# Reading a nanobody interface on a CBM2 domain, one variant at a time

The target is a CBM2 domain-containing protein from Actinomycetes: MTYAVAGQWPGGFQGDVRVTVTGAPVSGWTLRWTFGGGQQISQAWNGTHTQTGANVAVTNAAWNGTITPGTPVTVGFLASWTGGNPAPTAFTLNNLPCTIG

The starting nanobody, numbered sequentially from its first residue: QVQLVESGGGSVQAGGSLRLSCAASGTTSNILVMGWFRQAPGKEREGVAALRVSDGSTYYADSVKGRFTVSLDNAKNTVYLQMNSLKPEDTALYYCAAVTLIRPGGRPIGARMYWGQGTQVTVSA

Here is the predicted structure of the unmutated complex.
């Protein structure tokens, strides 16, 4: 999976997350991560976000719940930040750790 | 879909003031943030100030906090940057920017930044 800051301005940014699988396909997914810089998501697309404190969860949309090898899924969002904008260091997909990169 | 036109740049001596303007036209209803960036020769473009349209919240780079003020005239779709107590290090090309939400049919699918052409600010010692 990859995480990128697609654009940034004072007090806010756009983030993009790309999820891939290499083994068996996934059907129905929740992507989770924790922010380290006080980031707060205001809007997300290609998934439904929830956020409690620093903890983010994004659940698949109706049309992208199946991830197969060679067919990645992307999630995008807008967020604010207060203590800088560090990238998250760990992600899980359906409670399994993701390889970043 | 959004066009941004800056004005108000010029030359001023240190300690002086300038006011930049940026008029937005086109499909302005989806603008979420309007702001200012600058780029000095040989440096990367940096964010200077931004204003969130929904609630008027303002954000500033530390280097300009207390000296610069960003404001919005909703009736004219125009954002301003009042620059006071100018220093030679404020010399740069100043760009207006708008962050817009891409939402065909009302559901967000992305965001886009639009940029003006820039207006030069030169501060002499």
């Amino acid at each position: 999976m990859t995480y990128a800051v697609a654009g940034q301005w004072p007090g806010g940014f756009q983030g993009d997350v790309r999820v891939t699988v290499t083994g068996a396909p996934v059907s129905g997914w929740t992507l989770r991560w924790t922010f380290g810089g006080g980031q707060q998501i205001s809007q997300a697309w290609n998934g439904t976000h929830t956020q409690t404190g620093a903890n983010v969860a994004v659940t698949n949309a109706a049309w992208n719940g199946t991830i197969t090898p060679g067919t990645p899924v992307t999630v995008g969002f807008l967020a604010s930040w207060t203590g800088g904008n560090p990238a998250p260091t760990a992600f899980t997909l359906n409670n399994l750790p993701c390889t970043i990169g | 879909q959004v066009q941004l036109v800056e004005s108000g740049g010029g030359s001023v001596q240190a300690g002086g003031s300038l006011r930049l303007s940026c008029a937005a036209s086109g499909t302005t209803s989806n603008i979420l943030v309007m702001g200012w960036f600058r780029q000095a020769p040989g440096k990367e473009r940096e964010g200077v100030a931004a204003l969130r349209v929904s609630d008027g919240s303002t954000y500033y780079a530390d280097s300009v906090k207390g000296r610069f003020t960003v404001s919005l005239d909703n009736a004219k779709n125009t954002v301003y940057l009042q620059m006071n107590s100018l220093k030679p290090e404020d010399t740069a090309l100043y760009y207006c920017a708008a962050v817009t939400l891409i939402r065909p049919g009302g559901r967000p699918i992305g965001a886009r930044m639009y940029w003006g052409q820039g207006t030069q600010v030169t501060v002499s010692a």

The structures are computed models, and every effect on binding comes from how a structure prediction model rates the interface; nothing here is measured.

## CDR2 and the CDR3 loop

Q: The starting design is the first reference, meaning the best variant so far. In it, the nanobody's Ala50 packs on the target's Pro10, Tyr59 on Pro10 and Gly11, and Ala111 on Leu78, while Ile109 makes a backbone hydrogen bond to Trp45. What happens with the mutations Ala50Ser, Tyr59Asp, Ile109Tyr and Ala111Ser together?

A: Predicted binding is reduced, so the starting design stays the reference. The contacts don't explain this. Ser50 keeps Pro10 and adds a side-chain hydrogen bond to its backbone, Asp59 holds both of its neighbors, and Tyr109 keeps the backbone bond. Ser111 trades Leu78 for Trp45 and a hydrogen bond to Gln14. More polar contacts evidently need not mean a better predicted interface, and no single mutation can be blamed.

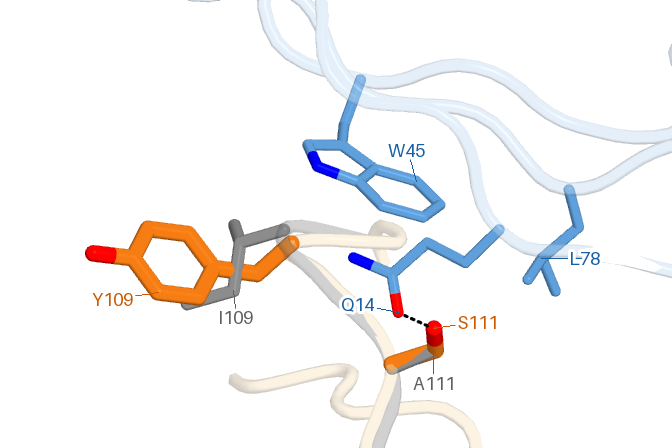
Close-up of Ala111Ser and Ile109Tyr with target residues Gln14, Trp45 and Leu78; the old side chains are gray, the new ones orange and the target's residues blue. Only one of the repeated predictions is pictured each time, with dashes for its possible hydrogen bonds; the discussion ignores those that don't recur across predictions.

Q: Val33, in CDR1, packs on the target's Trp9. In CDR3, Arg107 only grazes Trp63, Pro108 lightly meets Gln43 and Trp45, and Ile109 has its backbone bond to Trp45. What do Val33Ile, Arg107His, Pro108Gln and Ile109Arg do as a set?

A: This variant is predicted to stabilize the complex, and it becomes the new reference. The nanobody settles into a shifted pose. Ile33 reaches Leu78 as well as Trp9, His107 packs on Trp63, and Arg109 packs on Trp45 while its backbone bonds to Asn46. Gln108 touches Asn46 and Trp63 only lightly. Leu101 moves from Gln43 to Trp45, and Ala50 from Pro10 to Trp9. A likely reason is that larger side chains at 33 and 109 cover more of the target's nonpolar surface, though the four mutations are not separated.

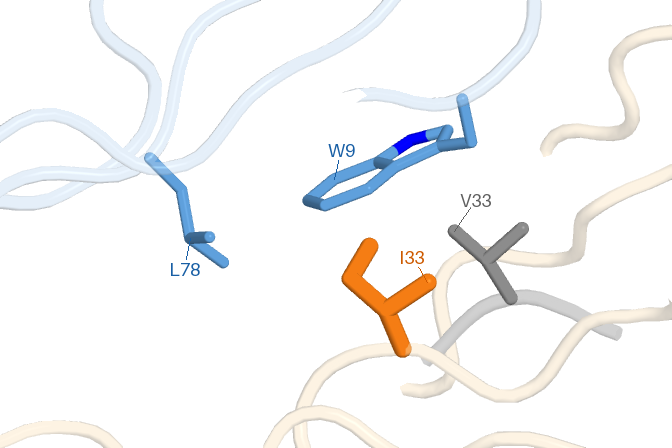
Close-up of Val33Ile with target residues Trp9 and Leu78.

Q: Gln108 sits in CDR3, in light contact with the target's Asn46 and Trp63. What does an aromatic residue do there, in the single mutation Gln108Tyr?

A: It is predicted to be strongly deleterious, and the reference is unchanged. Tyr108 does find partners, packing on Gln43 and Trp45. Its neighbors pay for it: Leu101 and Arg109 both lose their packing on Trp45, and Ile33 loses Leu78. The bulky ring probably crowds out side chains that were already using Trp45.

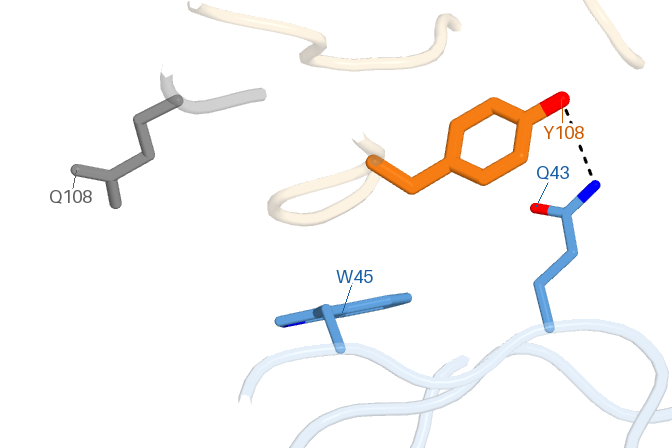
Close-up of Gln108Tyr with target residues Gln43 and Trp45, the old binder laid onto the new pose.

## The CDR2 edge and CDR3 position 101

Q: Tyr59, in CDR2, packs on the target's Pro10 and Gly11, and Leu101, in CDR3, packs on Trp45. What follows from Tyr59Leu combined with Leu101Tyr?

A: The pair is predicted to be severely damaging and is not carried forward. Leu59 keeps both of its contacts. Tyr101, however, only skims Gln43 and Trp45, even though Ala111 gains a backbone hydrogen bond to Gln14. The weakened contact at 101 is the more visible change, perhaps because tyrosine is too large to sit as leucine does, but the two mutations are not tested apart here.

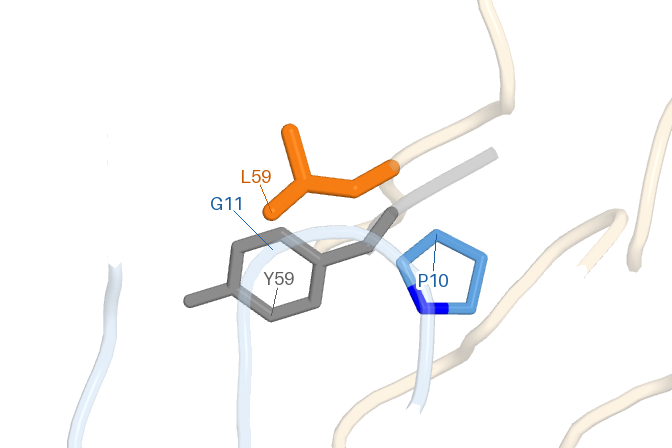
Close-up of Tyr59Leu with target residues Pro10 and Gly11.

Q: From the same reference, four mutations are combined: Tyr59His, Leu101Gly, His107Lys and Gly110Ser. Before them, Tyr59 packs on the target's Pro10 and Gly11, Leu101 on Trp45 and His107 on Trp63, with Gly110 just brushing Trp45. How does the complex respond?

A: Predicted binding is essentially unchanged, and the reference stays. His59 and Lys107 keep the contacts of the residues they replace, and Ser110 still brushes Trp45. Gly101 has no side chain to offer and makes no lasting contact. Ala111 swaps its packing on Gln14 for a backbone hydrogen bond to the same residue, and Ile33 loses Leu78. Why losing leucine at 101 costs so little here is not clear from the contacts.

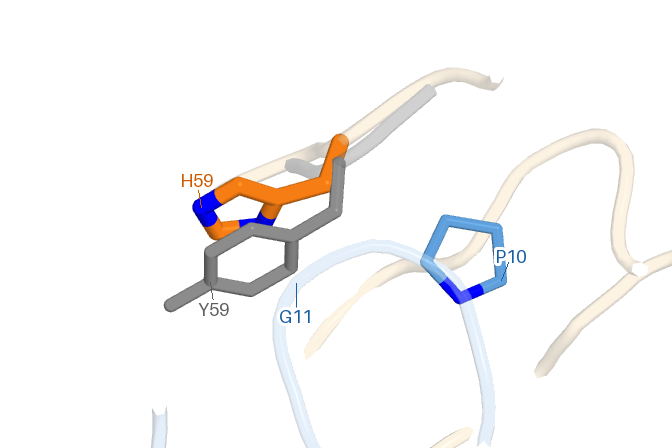
Close-up of Tyr59His with target residues Pro10 and Gly11.

## The middle of CDR3, facing Trp45

Q: Val99 packs on the target's Trp9 and Leu101 on Trp45. Arg109 packs on Trp45 and bonds to Asn46 through its backbone, and Gly110 lies close to Trp45. What do Val99Asn, Leu101Pro, Arg109Gly and Gly110Asp do together?

A: The combination is predicted to destabilize the complex severely, so the reference holds. The model no longer places the nanobody with any certainty, so its new contacts cannot be read. One plausible inference is that the set strips nonpolar bulk from CDR3 and adds polar or charged groups near two tryptophans. Which mutation matters most remains open.

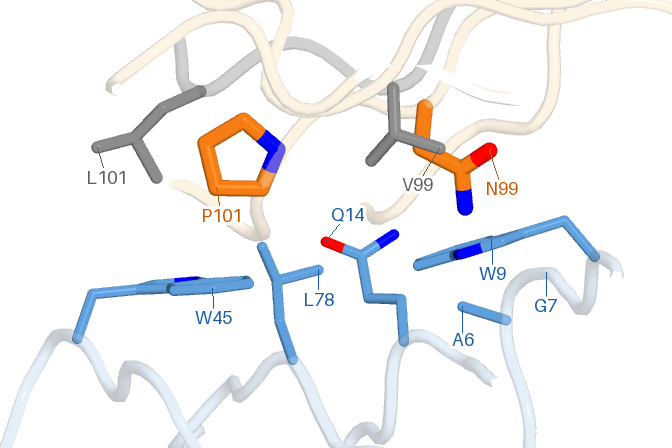
Close-up of Val99Asn and Leu101Pro with target residues Ala6, Gly7, Trp9, Gln14, Trp45 and Leu78.

Q: Now both changes in this stretch are to isoleucine: Leu101Ile, where leucine packs on the target's Trp45, and Gly110Ile, where glycine makes only slight contact with the same tryptophan. Does the complex notice?

A: Hardly. The variant is predicted to be neutral and the reference is kept. Ile101 packs on Trp45 as leucine did, and Ile110 still makes only slight contact. Leucine and isoleucine are alike in size and greasiness, which probably explains the result at 101. The extra bulk at 110 buys no visible contact.

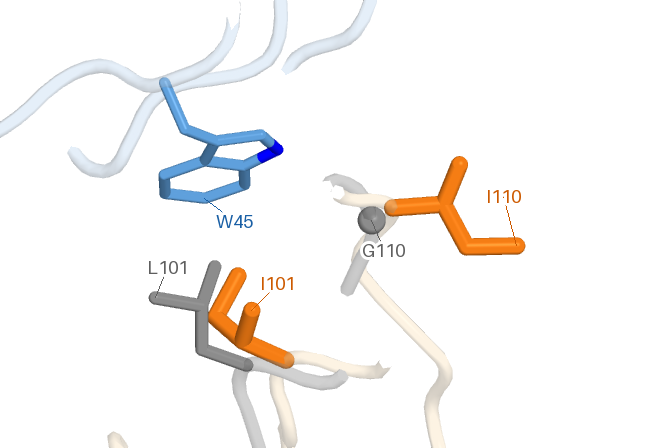
Close-up of Leu101Ile and Gly110Ile with target residue Trp45.

## CDR1 position 32 and the tip of CDR3

Q: Leu32, in CDR1, packs on three target residues: Gln43, Trp45 and Leu78. What does the single mutation Leu32Tyr change?

A: It is predicted to be deleterious, and leucine stays in the reference. Tyr32 makes only light contact with Trp9, Ser42 and Leu78, and the whole pose shifts. Phe37 and Ala50 pick up Pro10 and Gln108 picks up Trp45, but Ile33 loses Leu78, Ala50 loses Trp9 and Leu101 loses Trp45. Tyrosine is larger and more polar than leucine, so it probably does not fit the same nonpolar space.

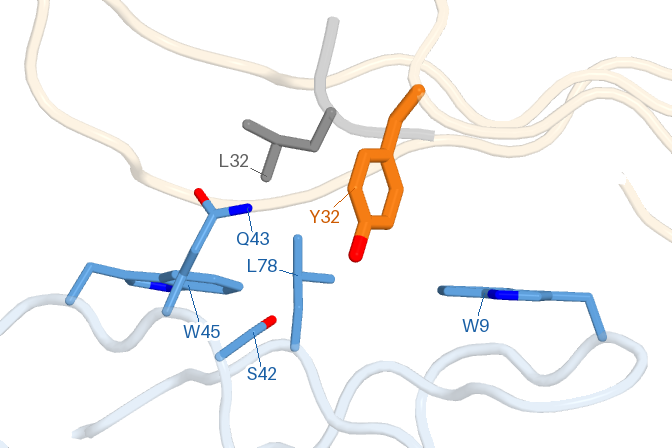
Close-up of Leu32Tyr with target residues Trp9, Ser42, Gln43, Trp45 and Leu78.

Q: At the tip of CDR3, His107 packs on the target's Trp63 and Gln108 lightly touches Asn46 and Trp63. What is the effect of His107Arg with Gln108Pro?

A: Predicted binding is greatly reduced, and the reference does not change. The pose moves, Arg107 finds no stable partner, and Pro108 only glances against Trp45. Leu101 slips from Trp45 to Gln43, Ala50 from Trp9 to Pro10, and Ile33 loses Leu78, while Arg109 gains a backbone bond to Trp45. Proline restricts the backbone, which may reshape the loop, but this pair alone cannot assign the blame.

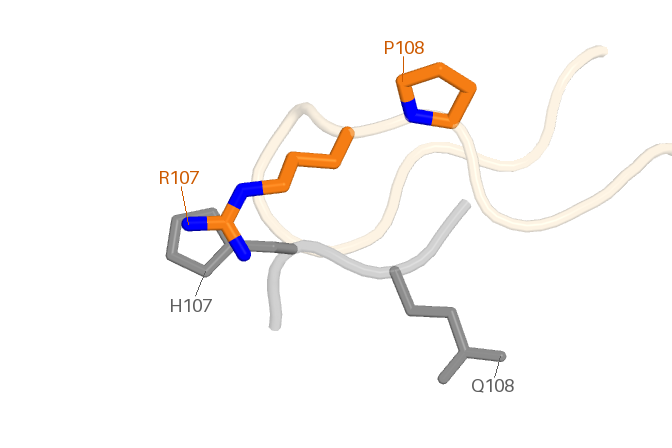
Close-up of Gln108Pro and His107Arg, the old binder laid onto the new pose, with no target residue close enough to be drawn.

Q: Four positions change at once: Leu32Met, Leu101Lys, Gln108His and Gly110Leu. In the reference, Leu32 packs on the target's Gln43, Trp45 and Leu78, and Leu101 on Trp45; Gln108 lightly touches Asn46 and Trp63, and Gly110 lightly touches Trp45. What is the result?

A: The variant is predicted to be highly damaging and is dropped. The modelled placement is too uncertain for contacts to be described. A charged lysine replacing a leucine that packs on tryptophan is a reasonable suspect, but with four mutations together it is only that.

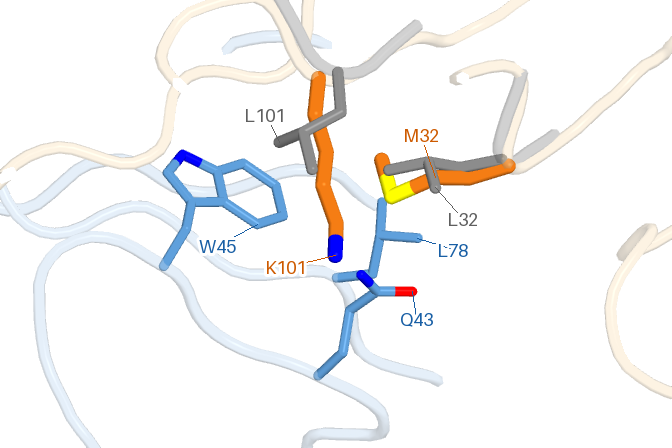
Close-up of Leu32Met and Leu101Lys with target residues Gln43, Trp45 and Leu78, the variant laid onto the earlier design's pose.

## The end of CDR3, near Trp9

Q: Met113 lies near the end of CDR3 and has no lasting contact with the target in the reference. What does the single mutation Met113Trp do?

A: It is predicted to be beneficial, and the variant with Trp113 becomes the reference. The new side chain packs on the target's Gly7 and Trp9 and forms a hydrogen bond to Gln14. Val99 gives up its packing on Trp9 in exchange. A large aromatic residue probably fills space that methionine left unused, and because the mutation stands alone, the gain belongs to it.

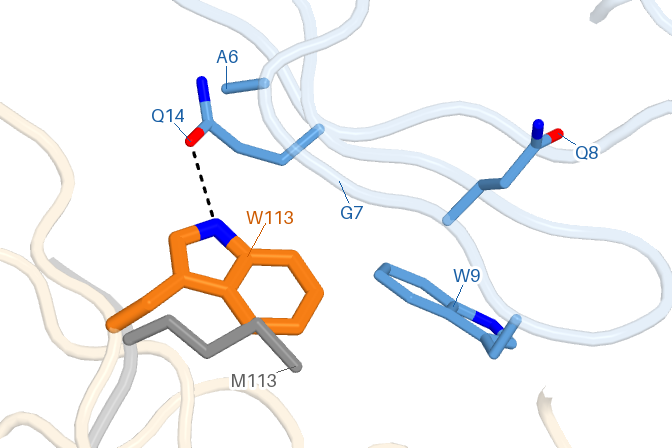
Close-up of Met113Trp with target residues Ala6, Gly7, Gln8, Trp9 and Gln14.

## Position 107 against Trp63

Q: His107 packs on the target's Trp63. How does the single mutation His107Arg fare in the current reference?

A: It is predicted to be tolerated, with no real change in binding, so histidine stays. Arg107 packs on Trp63 just as His107 does. Both side chains are probably long enough to lie against the tryptophan.

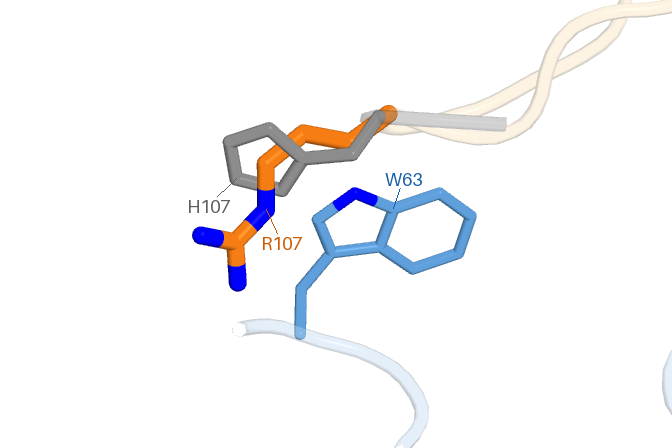
Close-up of His107Arg with target residue Trp63.

## CDR2 position 59 and its surroundings

Q: Tyr59 now packs on the target's Trp9, Pro10 and Gly11, and Gly110 slightly touches Trp45. What do two small changes, Tyr59Phe and Gly110Ala, achieve together?

A: Predicted binding is improved, and both mutations enter the new reference. Phe59 packs on Trp9 and Gly11 but no longer on Pro10, and Ala110 still only slightly touches Trp45. Losing the hydroxyl makes position 59 less polar, which may suit its place beside Trp9. The contacts show little else, and the gain cannot be divided between the two.

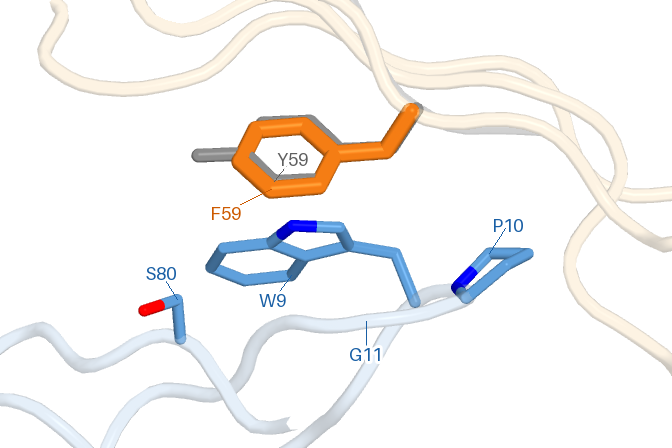
Close-up of Tyr59Phe with target residues Trp9, Pro10, Gly11 and Ser80.

Q: The next variant combines Leu32Tyr with three returns to starting residues: Ile33Val, Ala110Gly and Trp113Met. Leu32 packs on the target's Trp45 and Leu78, Ile33 on Trp9 and Leu78, and Trp113 on Gly7 and Trp9 with its bond to Gln14; Ala110 is only near Trp45. What is the outcome?

A: The set is predicted to be strongly destabilizing, and the reference stands. The pose shifts. Tyr32 packs on Trp9 and Leu78, Val33 keeps only Trp9, Gly110 grazes Gln14 and Trp45, and Met113 merely grazes Gln8 and Trp9. Ala50 and Phe59 lose Trp9, and Phe37 loses Gln8; Ala50 gains Pro10, Val99 gains Trp9 and Gln108 gains Trp45. The reduced nonpolar bulk at 33 and 113 likely contributes, though the shares are unknown.

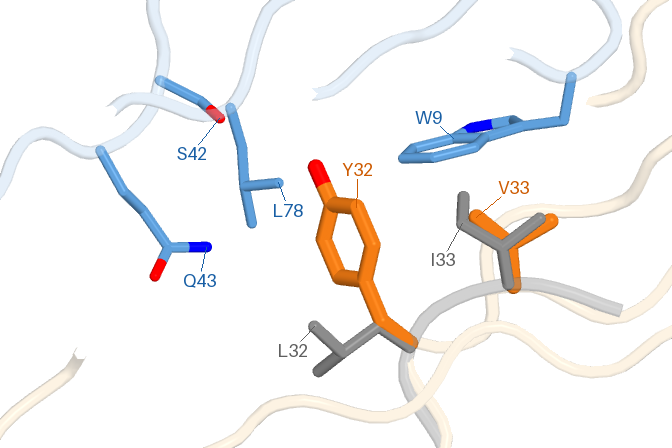
Close-up of Leu32Tyr and Ile33Val with target residues Trp9, Ser42, Gln43 and Leu78, the old binder laid onto the new pose.

Q: Phe59 packs on the target's Trp9 and Gly11. What if it becomes a small polar residue, in the single mutation Phe59Thr?

A: Predicted binding is about the same, and phenylalanine is retained. Thr59 gives up the packing but makes a side-chain hydrogen bond to the backbone of Pro10. Nearby, Trp113 gains Ala6 and Ala61 loses Pro10. The new polar contact may offset the lost aromatic one.

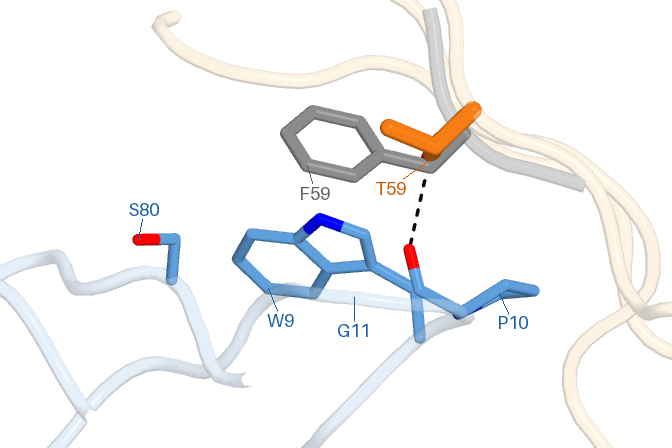
Close-up of Phe59Thr with target residues Trp9, Pro10, Gly11 and Ser80.

## CDR1 and CDR3 around Trp45

Q: Leu32 packs on the target's Trp45 and Leu78, Leu101 on Trp45, His107 on Trp63, and Ala111 on Gln14 and Trp45. What happens with Leu32Tyr, Leu101Thr, His107Leu and Ala111Phe combined?

A: The complex is predicted to be heavily destabilized, and nothing is carried forward. The model gives no dependable placement, so the new contacts stay unknown. Phenylalanine is far larger than alanine and may not fit at 111, but the other three mutations could matter as much.

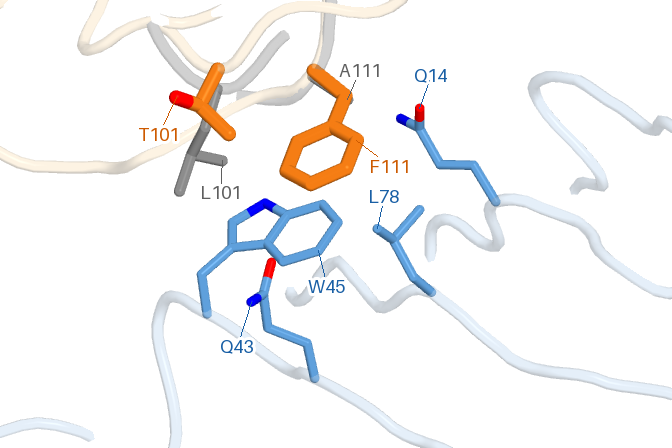
Close-up of Ala111Phe and Leu101Thr with target residues Gln14, Gln43, Trp45 and Leu78.

Q: A gentler change at 32, Leu32Ile, is paired with Ala111Gln. The starting contacts are the same: Leu32 on the target's Trp45 and Leu78, Ala111 on Gln14 and Trp45. How does the pair do?

A: It is predicted to be deleterious, and the reference is kept. On paper the contacts look richer: Ile32 keeps both of its partners, and Gln111 keeps its packing while adding hydrogen bonds to Asp16 and Trp45. The contacts therefore do not account for the loss.

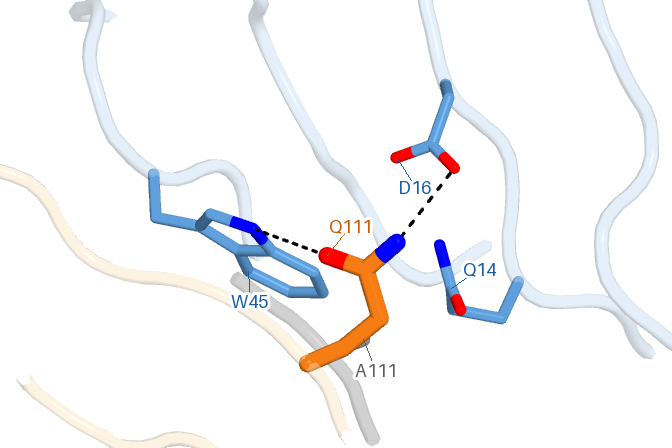
Close-up of Ala111Gln with target residues Gln14, Asp16 and Trp45.

Q: Phe59 packs on the target's Trp9 and Gly11, and Leu101 on Trp45. What do Phe59Gly and Leu101Asp do together?

A: Predicted binding is drastically reduced, and the reference remains. Gly59 barely reaches Pro10, and Asp101 has no lasting contact. Leu32 also loses Trp45, Ile33 loses Leu78 and Ala61 loses Pro10, while Val99 gains Trp9 and Arg109 a backbone bond to Trp45. A negative charge is probably a poor replacement for leucine beside tryptophan, though the glycine may share the cost.

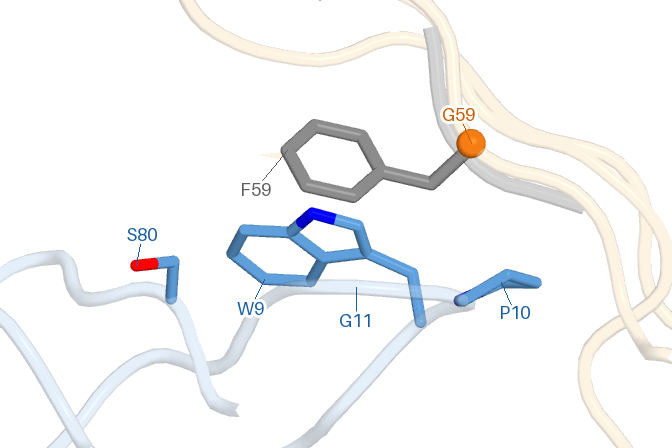
Close-up of Phe59Gly with target residues Trp9, Pro10, Gly11 and Ser80.

## Position 107 once more

Q: His107Arg returns as a single mutation, now with Phe59 and Ala110 in the reference. His107 still packs on the target's Trp63. Does the new setting matter?

A: It does not seem to. The mutation is again predicted to be neutral, and histidine stays. Arg107 packs on Trp63 as before, which fits the idea that either side chain can cover this tryptophan.

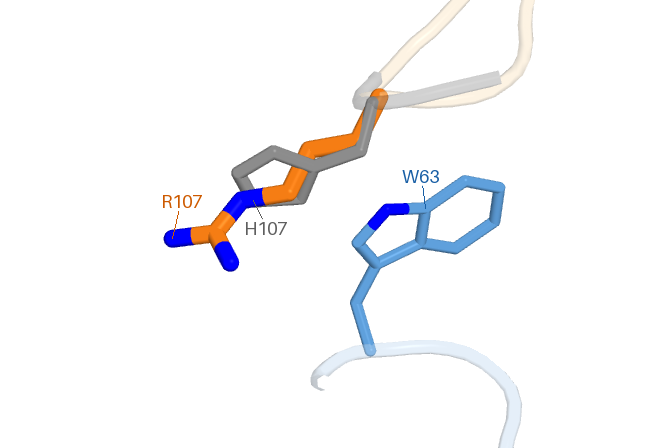
Close-up of His107Arg with target residue Trp63.

## The whole interface

The overall best is the reference set by Tyr59Phe and Gly110Ala. It also carries Val33Ile, Arg107His, Pro108Gln, Ile109Arg and Met113Trp, and its predicted binding is far better than the starting design's: QVQLVESGGGSVQAGGSLRLSCAASGTTSNILIMGWFRQAPGKEREGVAALRVSDGSTFYADSVKGRFTVSLDNAKNTVYLQMNSLKPEDTALYYCAAVTLIRPGGHQRAARWYWGQGTQVTVSA

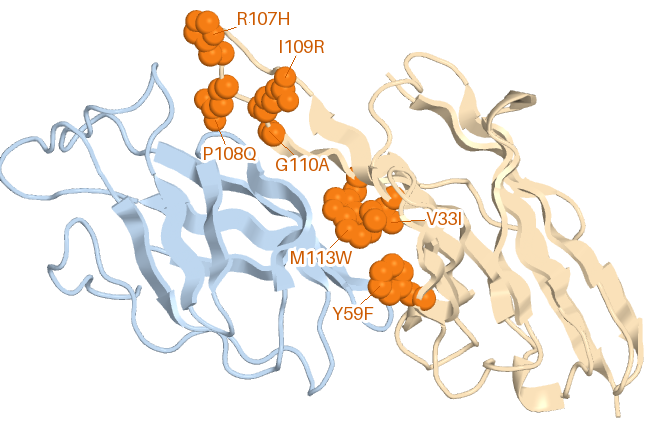
The whole final complex, with the target pale blue, the binder pale orange and the side chains that differ from the start shown as orange spheres.

## What this target wants from a binder

The predictions favor a largely nonpolar surface laid over the target's Trp9, Trp45 and Leu78, with Trp63 covered at one side. The clearest single lesson is at 113, where tryptophan is favored over methionine. At 32, keep leucine: tyrosine is unfavorable by itself, and no variant with another residue there does better. Isoleucine at 33 and arginine at 109 belong to a favorable set, but neither is proven alone.

At 108, glutamine is the safe choice; tyrosine is clearly harmful, and the variants with proline or histidine also fail, though in company. Position 107 needs a side chain that can lie on Trp63, and histidine and arginine serve equally. Position 59 is forgiving: phenylalanine arrives with a gain, yet threonine matches it.

At 101, leucine or isoleucine is sensible. Variants with tyrosine, proline, lysine, threonine or aspartate there all fare badly, always alongside other mutations, while one with glycine is tolerated. Alanine at 111 is best left alone, since serine, glutamine and phenylalanine appear only in losing combinations. Above all, avoid judging a mutation by the contacts it adds: several variants gain hydrogen bonds or packing and are still predicted to bind less well.